User: A loop phenylalanine stands out at this site on the target, Group-specific protein from Bacillus. The binder is a nanobody, numbered sequentially rather than by an antibody scheme.

Target, possibly a single domain: MDKIVTTHVGLVNGKVHIFQMSLEEFLDKVVAADGCFREGLIRFNDILINPEHIVSVQQVSSVRTRRPSRMIE

Starting nanobody: QVQLVESGGGLVQAGGSLRLSCAASGFTYGIPLEAWYRQAPGKEREWVAAIIVRSGVTKYADSVKGRFTISRDNAKNTVYLQMNSLKPEDTAVYYCYVISRRDYWGQGTQVTVSA

This is the structural model for those sequences.
């Protein structure tokens, strides 16, 4: 059983990005040690995010079930 | 100890108003984002509104836009949700949500809107 963890990020302009990382991993990238949003644009592969445009975050966890063992039956 | 305490929930007739409060205490770091979520029985928790603390920019879910207003008292570290023109479908437990270095949830306050 594989656990798939994504973070859904909504921006002020209505766009939603889905990142394959935990919420904690995402927050480490966009929030500074003082608890404020980091200044400037943050790179996520091909996407640049301004932390000051984030209005929603939600971690979504799902379990990818391995295919049932049909060849045994 | 970090605490988020919601208050202001209750029973109200459709068309009525309620004002929710979320008092934040015990935070030693900045709070860049505050939001309200809600969860109705048998449904997933849904985002309702948010305020970006530094800019004051607000955003609302389509289902509440024009009826709900989020605001913040920076001196009291308290966020508010003014809910007007309430409908039975607004019935839910409302949760305060804060980002600092991590995310934090309040324990929730019940809002019940009767027909």
């Amino acid at each position: 059983m594989d656990k798939i963890v994504t973070t859904h990020v909504g921006l002020v302009n209505g766009k939603v990005h889905i990142f394959q990382m935990s919420l904690e991993e995402f927050l480490d990238k966009v929030v500074a040690a003082d608890g404020c949003f980091r200044e400037g644009l943050i790179r996520f592969n091909d996407i640049l995010i301004n932390p000051e445009h984030i209005v929603s975050v939600q971690q979504v966890s799902s379990v990818r079930t391995r295919r049932p063992s049909r060849m045994i039956e | 100890q970090v605490q988020l305490v919601e208050s202001g929930g209750g029973l109200v007739q459709a068309g009525g108003s309620l004002r929710l409060s979320c008092a934040a205490s015990g935070f030693t770091y900045g709070i860049p984002l505050e939001a309200w979520y809600r969860q109705a029985p048998g449904k997933e928790r849904e985002w309702v509104a948010a305020i970006i603390v530094r800019s004051g920019v607000t955003k609302y879910a389509d289902s509440v836009k024009g009826r709900f207003t989020i605001s913040r008292d920076n001196a009291k570290n308290t966020v508010y949700l003014q809910m007007n023109s309430l409908k039975p479908e607004d019935t839910a437990v409302y949760y305060c949500y804060v980002i600092s270095r991590r995310d934090y949830w309040g324990q929730g306050t019940q809002v019940t809107v009767s027909a």

Advisor: That is target F37. The nanobody meets its loop, a nearby strand around V55 and a helix carrying L27. All structures and binding changes here are computed, and none is confirmed by measurement.

User: Does the I31T variant show enhanced affinity over the starting design?

Advisor: Yes, predicted affinity is enhanced, and it becomes the reference. Both side chains in CDR1 only graze target G35, while binder L33 gains packing on target I54. The smaller, polar threonine may help indirectly.

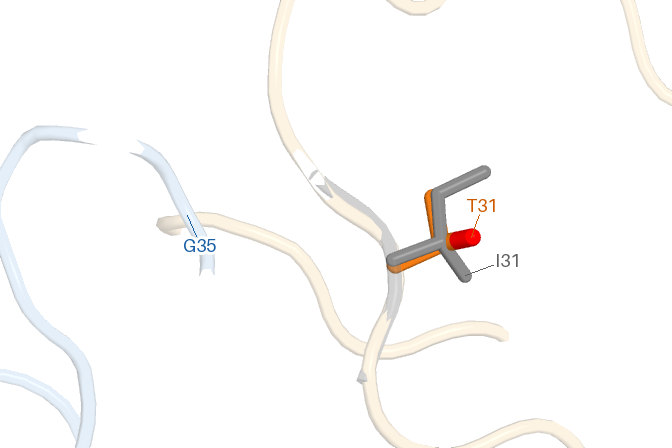
I31T beside target G35, with the old side chain gray, the new one orange and the target blue. Throughout, dashed lines are the polar contacts of just the one model drawn; the text goes by what most predictions agree on, which may be fewer bonds.

User: Should P32R+R102N go into the affinity-maturation round?

Advisor: No; it is predicted to undermine binding severely. In the reference, P32 rests against target G35, C36 and F37, and R102 in CDR3 brushes target L27. The variant has no reliable pose, and the pair alone cannot separate the replacements' effects.

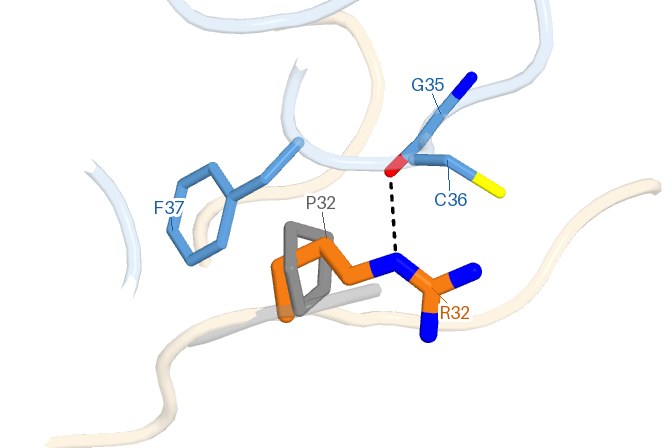
P32R with target G35, C36 and F37.

User: Is P32R by itself neutral for binding?

Advisor: No, it's predicted to be very detrimental. Arginine keeps the C36 and F37 contacts and hydrogen-bonds to the G35 backbone, but binder G30 loses its backbone bond to target D34, and L33 leaves target F37. The long side chain probably displaces CDR1.

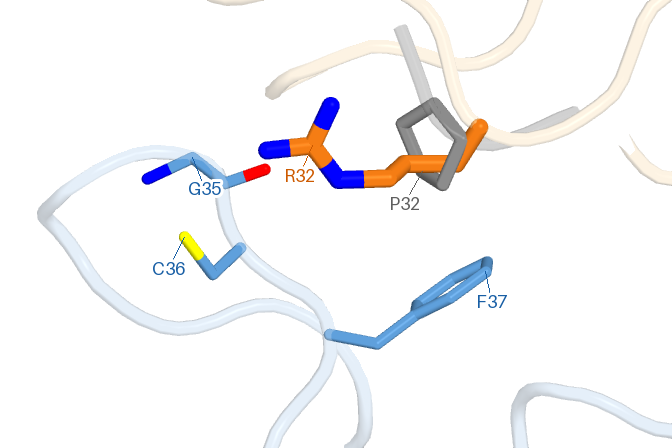
P32R alone with target G35, C36 and F37.

User: Does Y29L enhance affinity over the reference?

Advisor: No, predicted affinity is greatly diminished. The CDR1 tyrosine lies against target D34, and with leucine no dependable pose emerges. A flat ring with a hydroxyl may suit that polar spot better than a branched hydrocarbon.

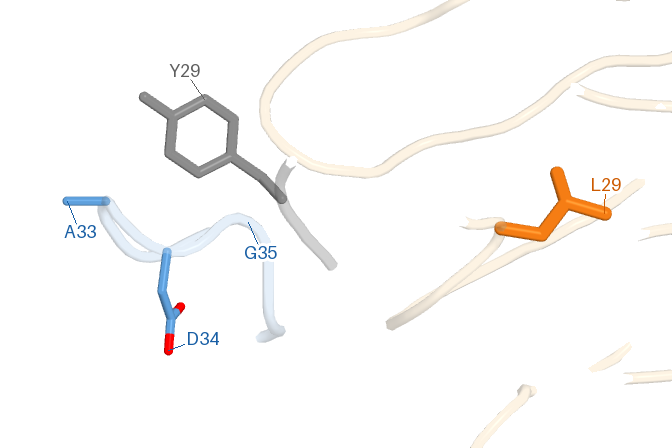
Y29L laid onto the reference pose, near target A33, D34 and G35.

User: Should I52F+D103H go into maturation?

Advisor: No; modelled binding suffers badly. I52 in CDR2 sits against target H53 and V55, and D103 in CDR3 against target L23. The variant's placement is uncertain, and either new ring could be responsible.

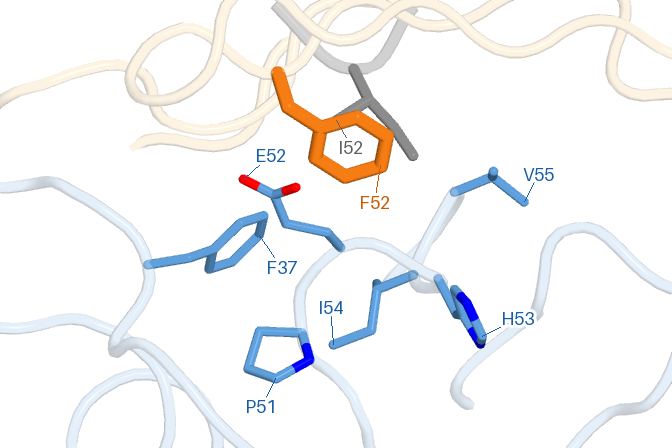
I52F among target F37, E52, H53 and V55.

User: Is P32L a neutral change?

Advisor: No, it's predicted to be strongly detrimental. Proline's fit against the target loop gives way to an unresolved pose, suggesting that hydrophobicity alone is not enough here.

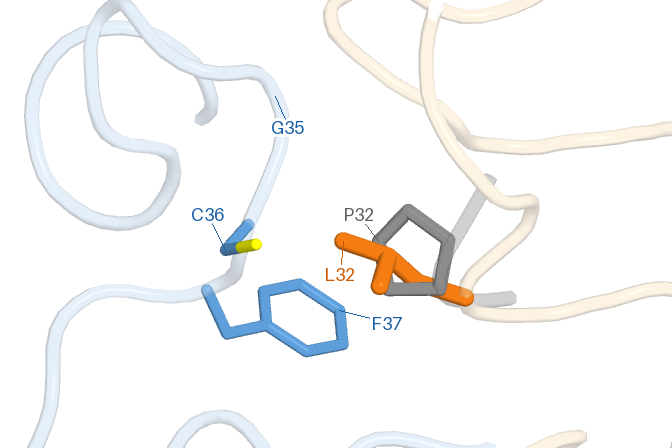
P32L with target G35, C36 and F37.

User: Does P32F give higher affinity?

Advisor: No, computed affinity drops steeply, again without a trustworthy pose. Arginine, leucine and phenylalanine are all larger than proline, so space against target G35, C36 and F37 seems limited.

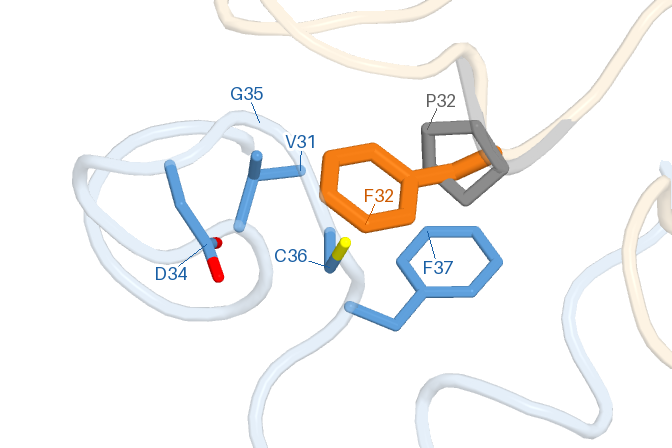
P32F laid onto the reference pose, near target G35, C36 and F37.

User: Should I52G+R102G be carried into maturation?

Advisor: No; it is expected to weaken binding greatly. Glycine 52 gives up the packing on target H53 and V55, while position 102 still only skims target L27. The lost isoleucine is the likelier cause, though it is not isolated.

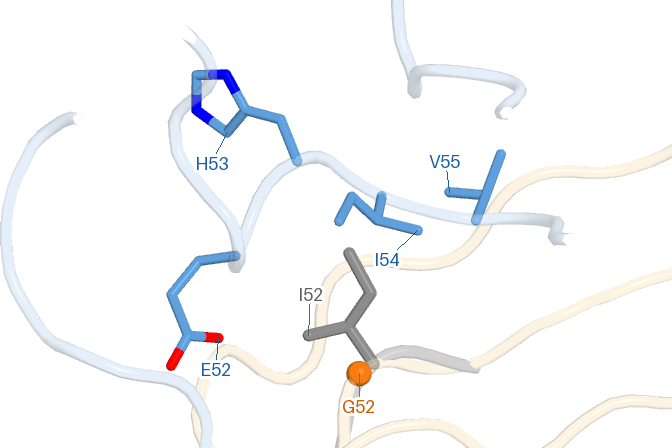
I52G beside target E52, H53, I54 and V55.

User: Is P32S neutral as far as binding goes?

Advisor: No, it's predicted to be beneficial, and it joins I31T in the reference. Serine keeps the C36 and F37 packing and adds a backbone-to-backbone hydrogen bond with target G35, plausibly because it is small and has the amide hydrogen proline lacks. Binder I52 also reaches target F37, R102 forms a salt bridge with target E24, and D103 meets target L27, although L33 leaves target I54.

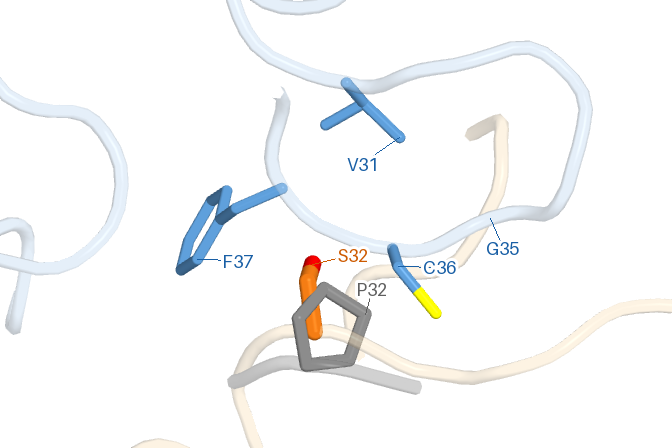
P32S with target V31, G35, C36 and F37.

User: Does L33I+K59M enhance affinity?

Advisor: No, predicted affinity is much diminished. Isoleucine 33 keeps leucine's contacts with target F37 and V55 and adds I54. Methionine 59 in CDR2 still touches target V12 and V55 but lacks lysine's hydrogen bond to the V12 backbone. The I52 and D103 contacts just gained also disappear. Either replacement may contribute.

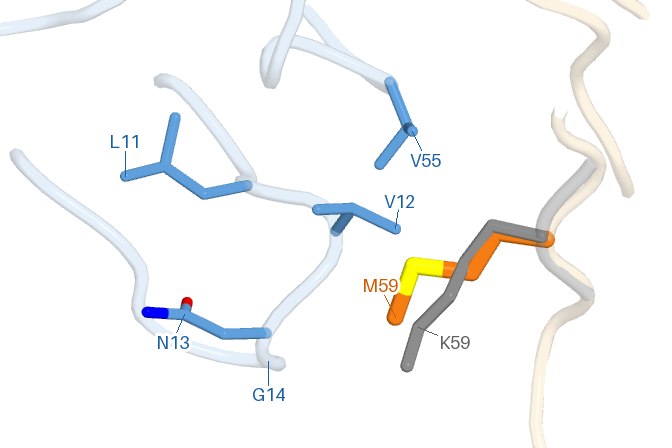
K59M near target V12 and V55.

User: Should R101G go into the maturation round?

Advisor: No; in the model it undermines binding. The CDR3 arginine packs against target A33, whereas glycine only grazes target L27, V31 and G35. Binder S32 rearranges its hydrogen bonds, I52 leaves target F37, and the R102 salt bridge goes. Arginine may steady the neighbouring contacts.

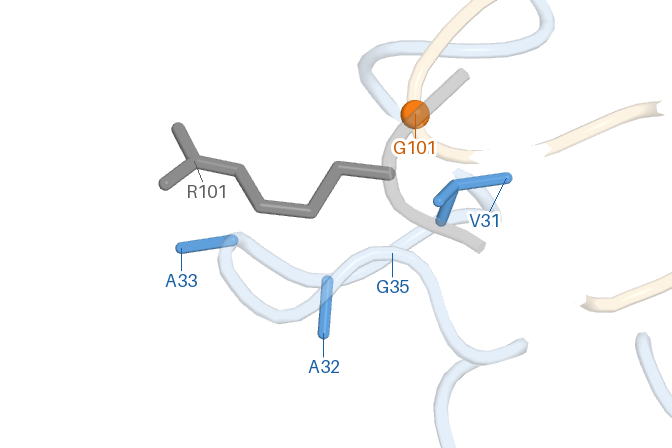
R101G near target V31, A32, A33 and G35.

User: Is Y29W+L33Y a neutral change?

Advisor: No, it's predicted to be highly detrimental. Tryptophan still contacts target D34. Tyrosine 33 keeps target F37 and V55 and bonds to the V55 backbone, and binder S55 bonds to target E52. However, binder A50 and I52 both lose target V55, and I52 loses H53. The bigger residue 33 may crowd them out, but tryptophan's share is unknown.

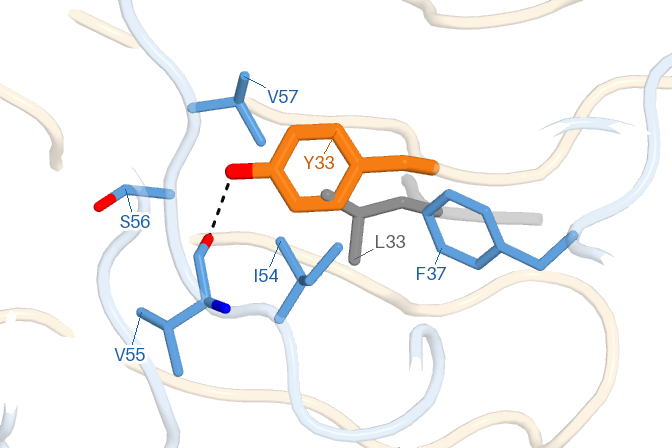
L33Y beside target F37, I54 and V55.

User: Does G30H+K59G show enhanced affinity over the reference?

Advisor: Yes, predicted affinity is enhanced, and both replacements enter the reference. Histidine preserves the backbone bond to target D34 and adds packing on D34 and C36. Glycine 59 gives up target V12 and hardly touches V55. Binder R45 gains a backbone hydrogen bond to target Q58, and R54 a salt bridge with target E39, while the S32 backbone-to-backbone bond and R102 salt bridge are lost. Added packing or freed space could explain the gain, as neither replacement is tested alone.

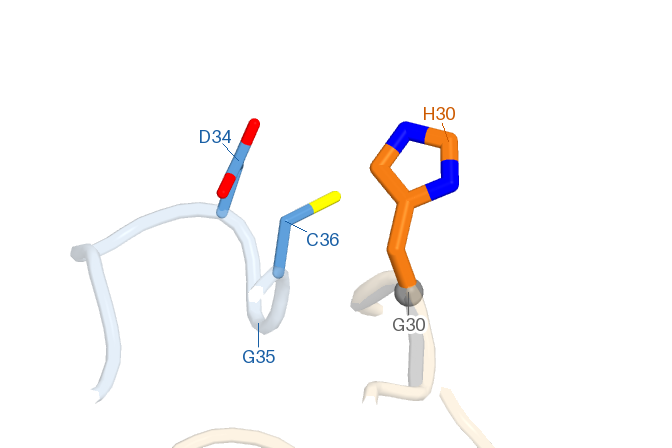
G30H against target D34, G35 and C36.

User: Should S32R go into maturation?

Advisor: No; predicted binding falls sharply. Like serine, arginine bonds to the target G35 backbone and touches C36 and F37, but binder H30 loses its hold on target D34 and C36. This echoes P32R and again suggests crowding.

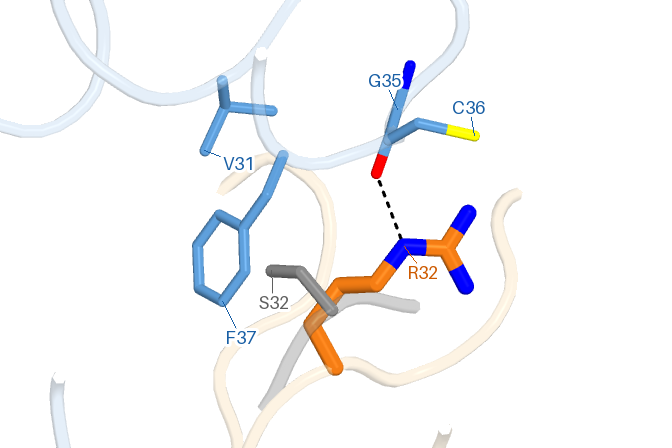
S32R with target V31, G35, C36 and F37.

User: Is I99D neutral?

Advisor: No, it's computed to be very detrimental, leaving no credible pose. This CDR3 isoleucine packs against target L27, and burying a charge against leucine is probably costly.

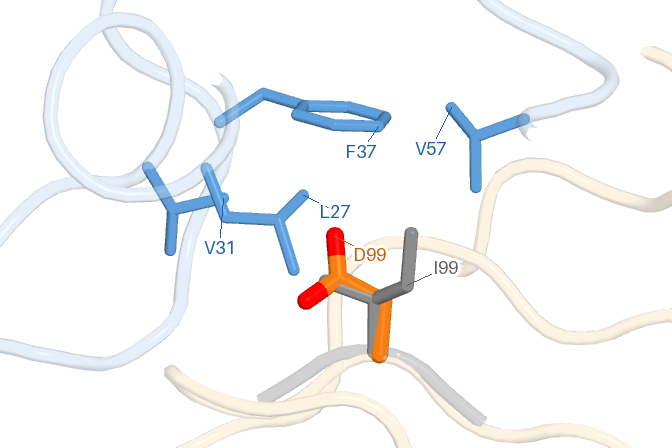
I99D laid onto the reference pose, near target L27, V31, F37 and V57.

User: Does L33I alone enhance affinity?

Advisor: No, predicted affinity is diminished. It again adds target I54 to F37 and V55, while binder R54 loses packing on target E39. Branching nearer the backbone may fit less well. The loss is milder than with L33I+K59M, hinting that methionine also hurt, though the references differ.

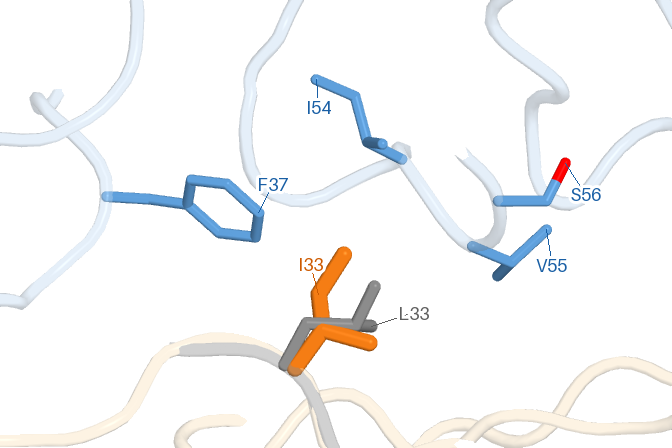
L33I beside target F37, I54, V55 and S56.

User: Should G59Y go into maturation?

Advisor: No; it is predicted to undermine binding heavily. Tyrosine restores packing on target V12 and V55, but binder R45 loses its bond to target Q58, and I52 leaves target F37 and E52. Bulk here may shift the whole nanobody.

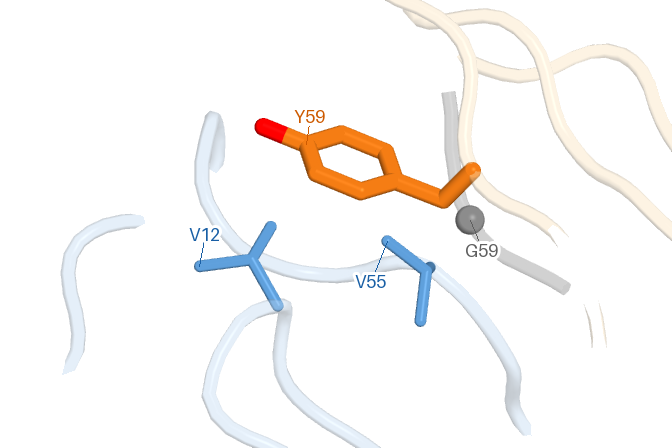
G59Y near target V12 and V55.

User: Which design comes out best, and what does this target want?

Advisor: G30H+I31T+P32S+K59G, predicted to bind far better than the start, with a confidently modelled interface.

Final nanobody: QVQLVESGGGLVQAGGSLRLSCAASGFTYHTSLEAWYRQAPGKEREWVAAIIVRSGVTGYADSVKGRFTISRDNAKNTVYLQMNSLKPEDTAVYYCYVISRRDYWGQGTQVTVSA

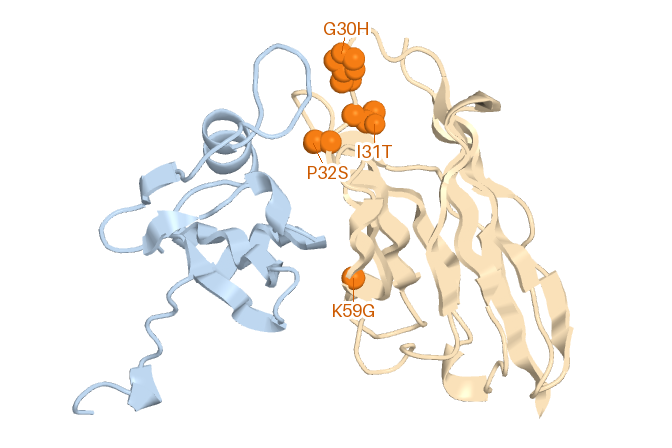
The final complex, with the target pale blue, the binder pale orange and side chains differing from the start as orange spheres.

Along the target's D34 to F37 loop, the predictions favor tyrosine at binder position 29, threonine at 31 and a small serine at 32, with position 30 keeping its backbone bond to D34. Histidine at 30 and glycine at 59 are favored as a pair.

They also favor medium-sized aliphatic side chains, with binder L33 and I52 on target F37 and V55, and I99 on target L27, plus R101 against target A33. Binder Y37, R45 and W47 hydrogen-bond along the target strand, Y97 packs on target V57, and R54 pairs with target E39 and E52, though none of these is varied.

The predictions argue against bulk at binder position 32, tyrosine at 59, leucine at 29, isoleucine at 33, aspartate at 99 and glycine at 101. A new contact tends not to pay when neighbouring residues lose theirs.